The starting design was a 75-residue minibinder that laid its third and fourth helices against a helix and the neighbouring loops of an archaeal glutaredoxin domain-containing protein.

Target sequence: MQGVIIYSTKNCPNCRVLKQFLENTKVQFTEVDMATPAALTELRMNGVFTMAAPVLQIGNKFHTYNELFTQDRINQGKVESLVKDVA

Starting design: SEFDELLRVAREKGAEEAERLMRRLADRYNATPENRKYIKAYAALIAEANMMDEEAKREHLRFIAGEFLKMLENQ

Structure prediction before any mutation:
């Protein structure tokens, strides 16, 4: 079973939208503060150099804002497709 | 110590000098090609940390220096 992690920051409306979407679809996840040394190191060590939150990690794969959102609207079909593999 | 030297160089000389030191350390430890690939990531982390306020910068630089040396020690 693949783990789901949301890397978030303070005052992040898109992070809230992503979390609510996953909660509504009954997907379990862990939230990590993207600004902590450990989280930022994990991201950069995996080749994720974005400064923008949220970042969604499923297993060993990372999905950034540009994949998850279009003009601050969640790409619902895309996110649903990504999390289907969790189950 | 190597930790104190890397931390000092990262804080006082910046990411470019820290990267050169990290490559010298990697040579000393006979680092694997895979581990050497991470040096650019660590340099990016140092550069980002140096743009933070002093409290965050100190916390991040200490973590980065520790993790880099652990990587070399654990190969």

Every structure and binding outcome described here was computed, not measured.

On binder helix 3, Y38, A41 and Y42 gathered around target M45, L45 lay against target L40, T41 and R44, and E48 formed a salt bridge with that arginine. On helix 4, E59, H60 and F63 met the target around P37. Each mutant was made from the running best, initially this design, and compared with it.

The binder substitution Y42N replaced a tyrosine that rested on target M45. Predicted affinity worsened sharply, and no reliable pose emerged. Asparagine was probably too short and polar to cover the methionine.

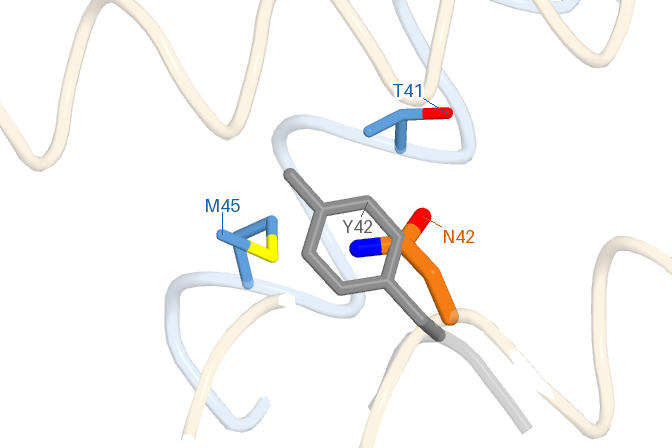
Y42N overlaid on the earlier pose near target T41 and M45, with the old side chain gray, the new one orange and target residues blue. In every panel, a dashed line is a polar contact in that particular model; the discussion ignores those that don't recur across predictions.

A44V/E48W changed an alanine that grazed target F49 and the glutamate paired with target R44. The change seemed to hurt badly, leaving the model without a convincing complex. Loss of the salt bridge was a plausible cause, although neither substitution was tested alone.

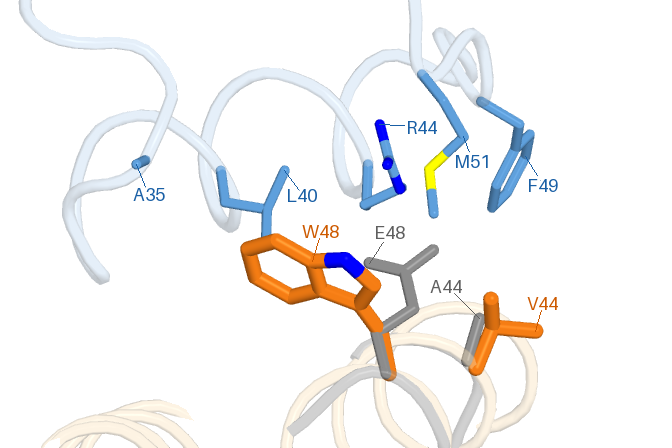
A44V/E48W overlaid on the earlier pose, with target L40, R44, F49 and M51.

L45W/H60I altered the leucine lying on target L40, T41 and R44, and a histidine that touched target T36 and P37 and hydrogen-bonded to the backbone of A35. With both applied, binding was predicted to go down steeply, and the binder's placement became uncertain. Isoleucine could not supply that hydrogen bond, and tryptophan may have crowded the target helix.

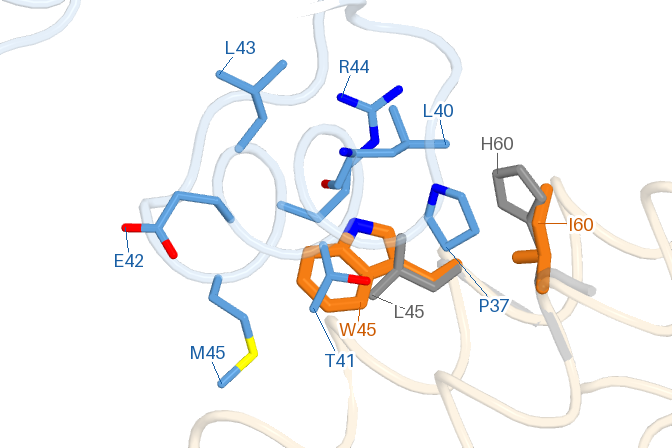
L45W/H60I superimposed on the earlier pose, facing target P37, L40, T41 and R44.

E48S/F63P replaced the partner of target R44 and the ring covering target P37, A38 and T41. Had the pair been adopted, the target was expected to be held far more weakly. No dependable pose was found. Serine gave up the charge, while proline removed the ring and may have distorted helix 4.

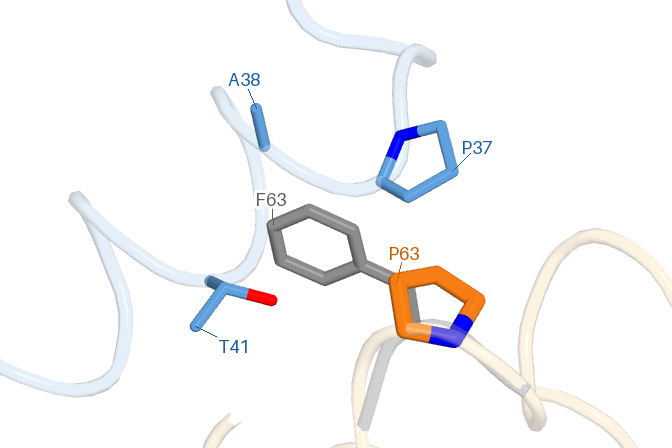
F63P overlaid on the earlier pose beside target P37, A38 and T41.

L45Y/M52Y put tyrosines in place of the leucine against target L40, T41 and R44 and a loop methionine that brushed target L40. Modelled binding was severely impaired, with no clear docking arrangement. As with tryptophan, a ring at binder position 45 may have been too bulky, though the loop substitution could also have been responsible.

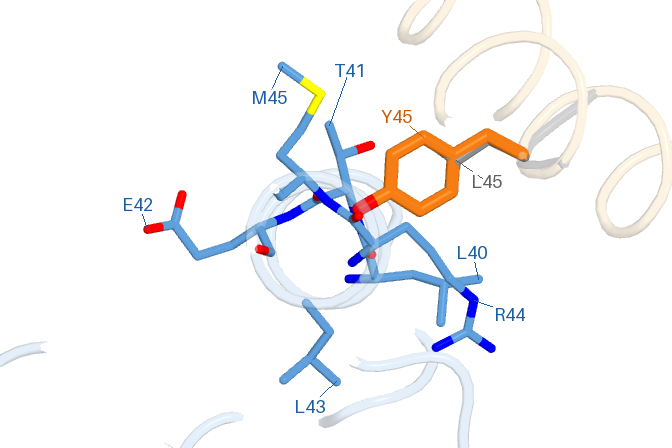
L45Y set on the earlier pose, with target L40, T41 and R44.

A41L/M52I changed the alanine against target M45 and the methionine at the edge of target L40. Computed affinity worsened greatly, and the pose could not be trusted. Leucine's shape may have fitted poorly, or the branched isoleucine may have strained the binder's loop.

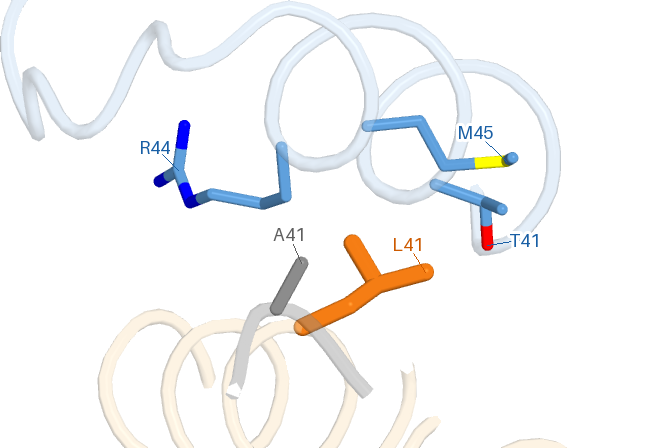
A41L beside target T41, R44 and M45.

H60W exchanged the histidine that bonded to the backbone of target A35 and leaned on T36 and P37. In the prediction, this change seemed to hurt considerably, and the binder found no definite position. Tryptophan can also donate a hydrogen bond, but its larger ring probably could not reproduce the histidine's geometry.

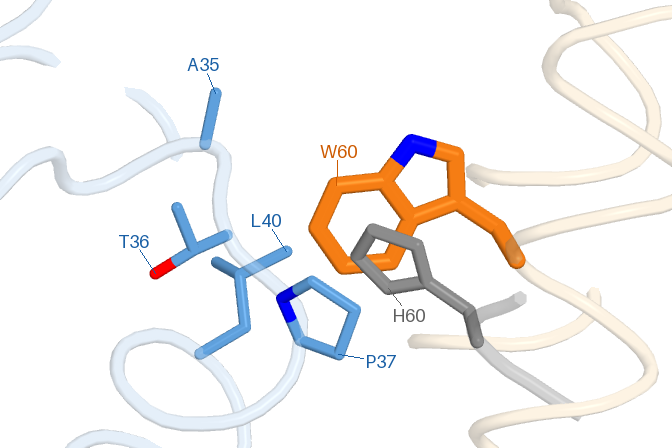
H60W among target A35, T36, P37 and L40.

A41Y placed an aromatic ring where alanine had met target M45. Once it was applied, predicted binding fell a long way, and no credible complex remained. The long, rigid tyrosine likely exceeded the space between the helices.

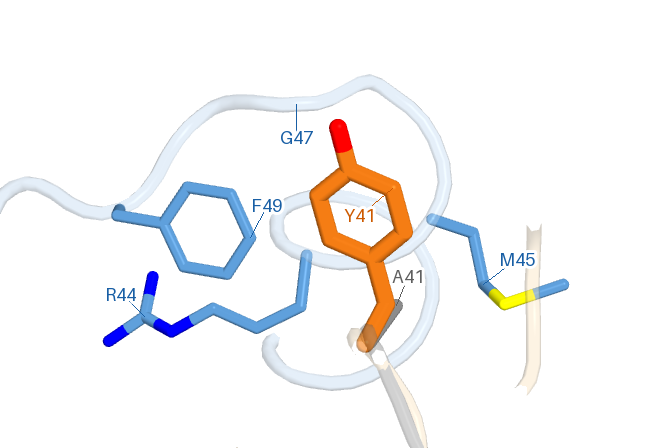
A41Y overlaid on the earlier pose near target R44, M45, G47 and F49.

E48H changed only the glutamate that bridged to target R44. With histidine adopted, the target was expected to be held much more weakly, and the pose was unresolved. Because histidine is mostly neutral, this single substitution suggested that the negative charge opposite the arginine mattered.

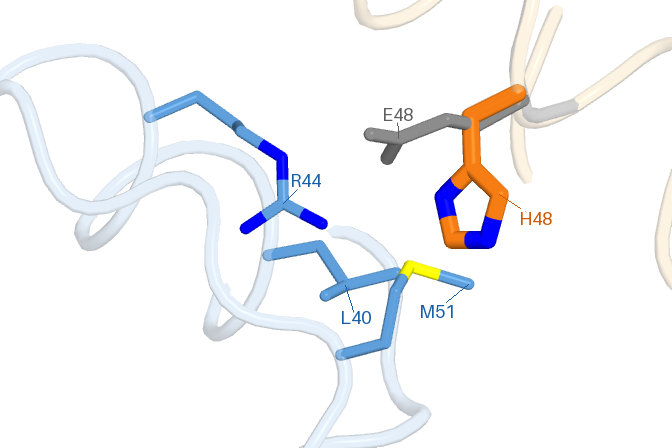
E48H with target L40, R44 and M51.

M52E introduced an acid where methionine had made glancing contact with target L40. Computed binding was heavily impaired, with no reliable placement. So faint a contact did not readily explain the loss, although a charge beside leucine may have been unfavorable.

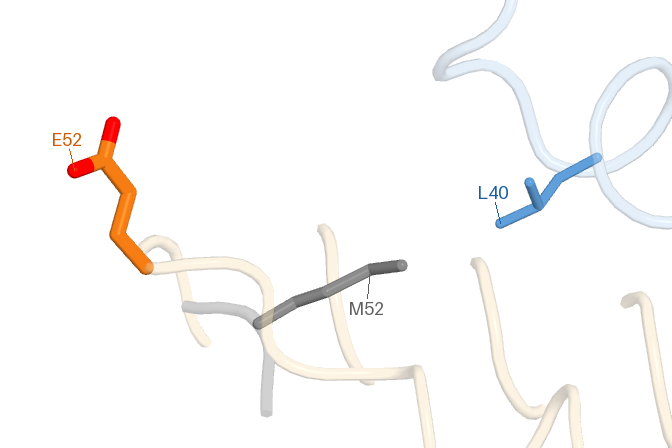
M52E superimposed on the earlier pose near target L40.

A41I/E48I substituted isoleucine for both the alanine on target M45 and the glutamate paired with target R44. Predicted affinity worsened drastically, and the complex was poorly defined. Since replacing binder E48 alone had already been costly, the missing salt bridge could have sufficed, leaving the effect of A41I unknown.

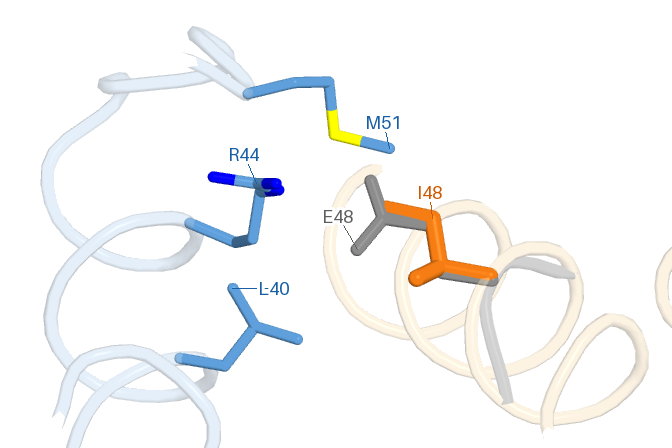
E48I set on the earlier pose, with target L40, R44 and M51.

Y38V/Y42M replaced the two tyrosines flanking target M45. The change seemed to hurt modelled binding, though less than the preceding ones. Both new residues still touched the methionine, so nonpolar replacements apparently kept the contact while perhaps enclosing it less well than two broad rings.

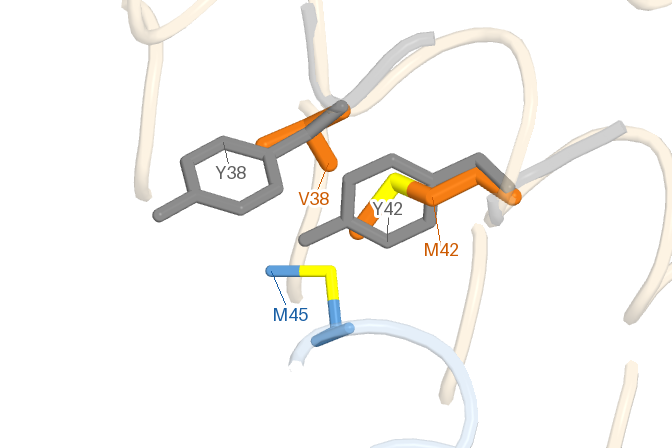
Y38V/Y42M around target M45.

E59K/F63L reversed the charge of a residue touching target P37 and replaced the ring over target P37, A38 and T41. When both were applied, computed binding dropped steeply and no trustworthy pose survived. Binder E59 had formed no salt bridge with the target, so the smaller surface of leucine offered the simpler, though unproven, explanation.

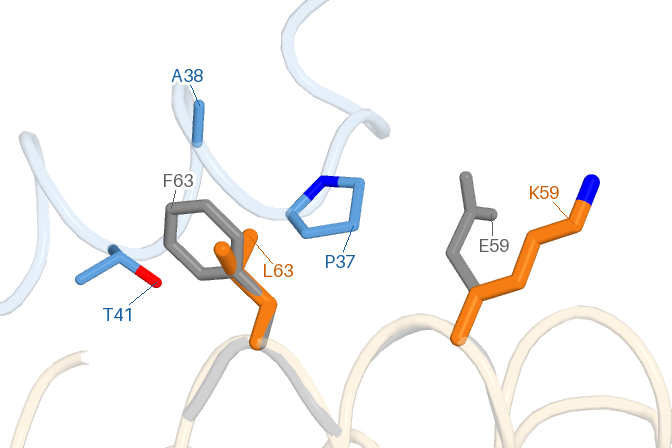
E59K/F63L overlaid on the earlier pose beside target P37, A38 and T41.

A44I enlarged the alanine that only just reached target F49. With it, the target was predicted to be held more tightly, and this mutant became the running best. The isoleucine now packed against that phenylalanine, probably burying nonpolar surface that alanine had left exposed.

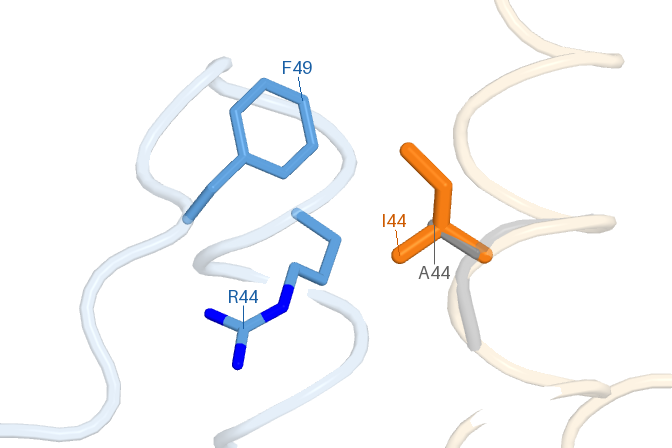
A44I with target R44 and F49.

With A44I carried forward, F63L alone replaced the ring spanning target P37, A38 and T41. Predicted binding was greatly impaired. Leucine kept only the proline contact and the pose shifted, parting binder Y42 from target M45 and binder E59 from target P37, and breaking the hydrogen bond from binder H60 to target A35. The ring therefore appeared to help position the whole interface.

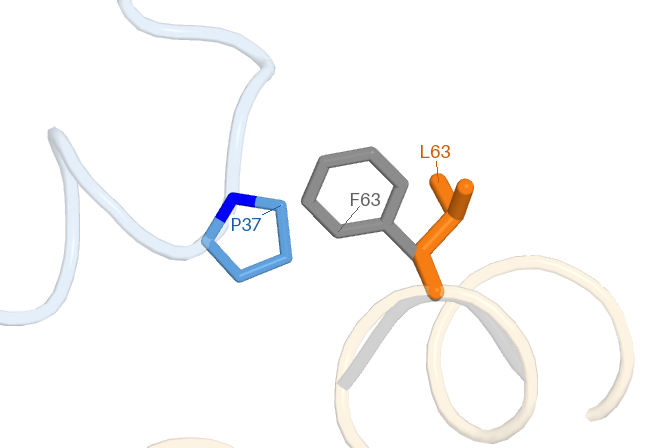
F63L near target P37, with the old binder laid onto the new pose.

A41I/F63Y changed the alanine against target M45 and added a hydroxyl to the ring on target P37, A38 and T41. Computed affinity improved, and both substitutions joined A44I in the running best. Binder I41 reached target R44 and F49 as well as M45, the tyrosine kept the phenylalanine's contacts, and binder H60 gained a contact with target L40. Isoleucine, compact and branched near the backbone, may have filled a space that tyrosine and perhaps leucine could not fit, but the gain could not be assigned to either substitution alone.

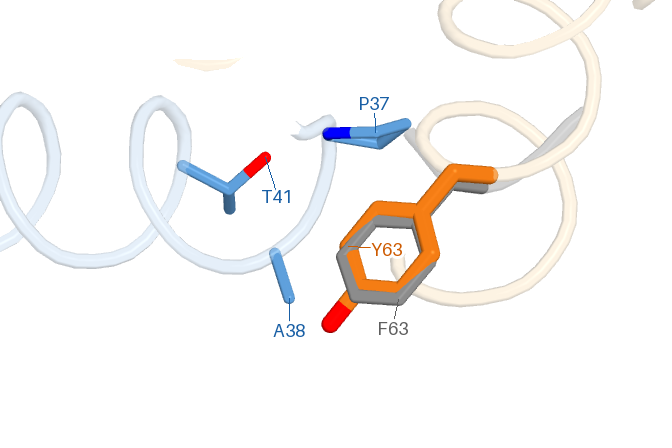
F63Y against target P37, A38 and T41.

Y63Q replaced the new tyrosine lying across target P37, A38 and T41. The change seemed to hurt predicted binding severely, left no dependable pose and was not kept. Flexible, polar glutamine presumably could not stand in for a flat aromatic face against proline.

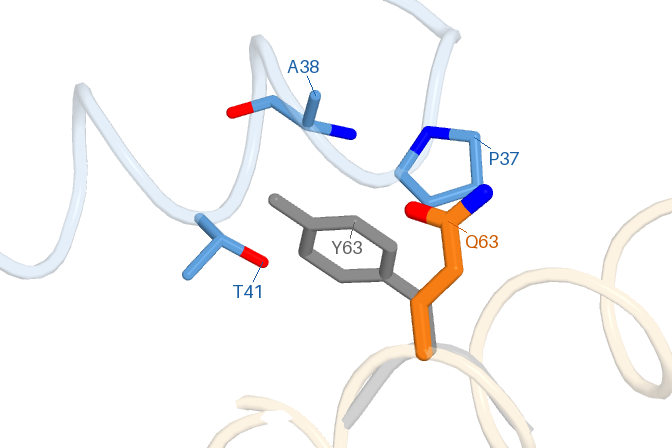
Y63Q overlaid on the earlier pose, with target P37, A38 and T41.

The best design overall was A41I/A44I/F63Y, which had a confidently modelled interface and was predicted to bind far better than the start.

Final design: SEFDELLRVAREKGAEEAERLMRRLADRYNATPENRKYIKIYAILIAEANMMDEEAKREHLRYIAGEFLKMLENQ

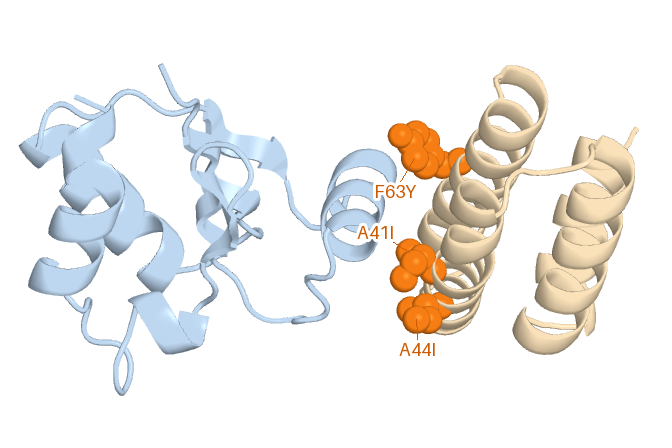
The final complex, with the target pale blue, the binder pale orange and the side chains that differ from the start as orange spheres.

Taken together, the predictions favored a binder that covered the target helix with well-fitted nonpolar side chains and kept two polar anchors: glutamate at binder position 48 for target R44, and histidine at 60 for the backbone of target A35. They preferred phenylalanine or tyrosine at binder position 63 over target P37, tyrosines at 38 and 42 around target M45 and, judging from paired substitutions only, leucine at 45. Isoleucine was favored at binder position 44 and, alongside Y63, at 41, although in the final model it was I41 that clearly packed against target F49. The changes they disfavored were removing either polar anchor, trading the interface rings for smaller or polar side chains, placing an acid at binder position 52, and introducing large aromatics at binder positions 41, 60 and probably 45.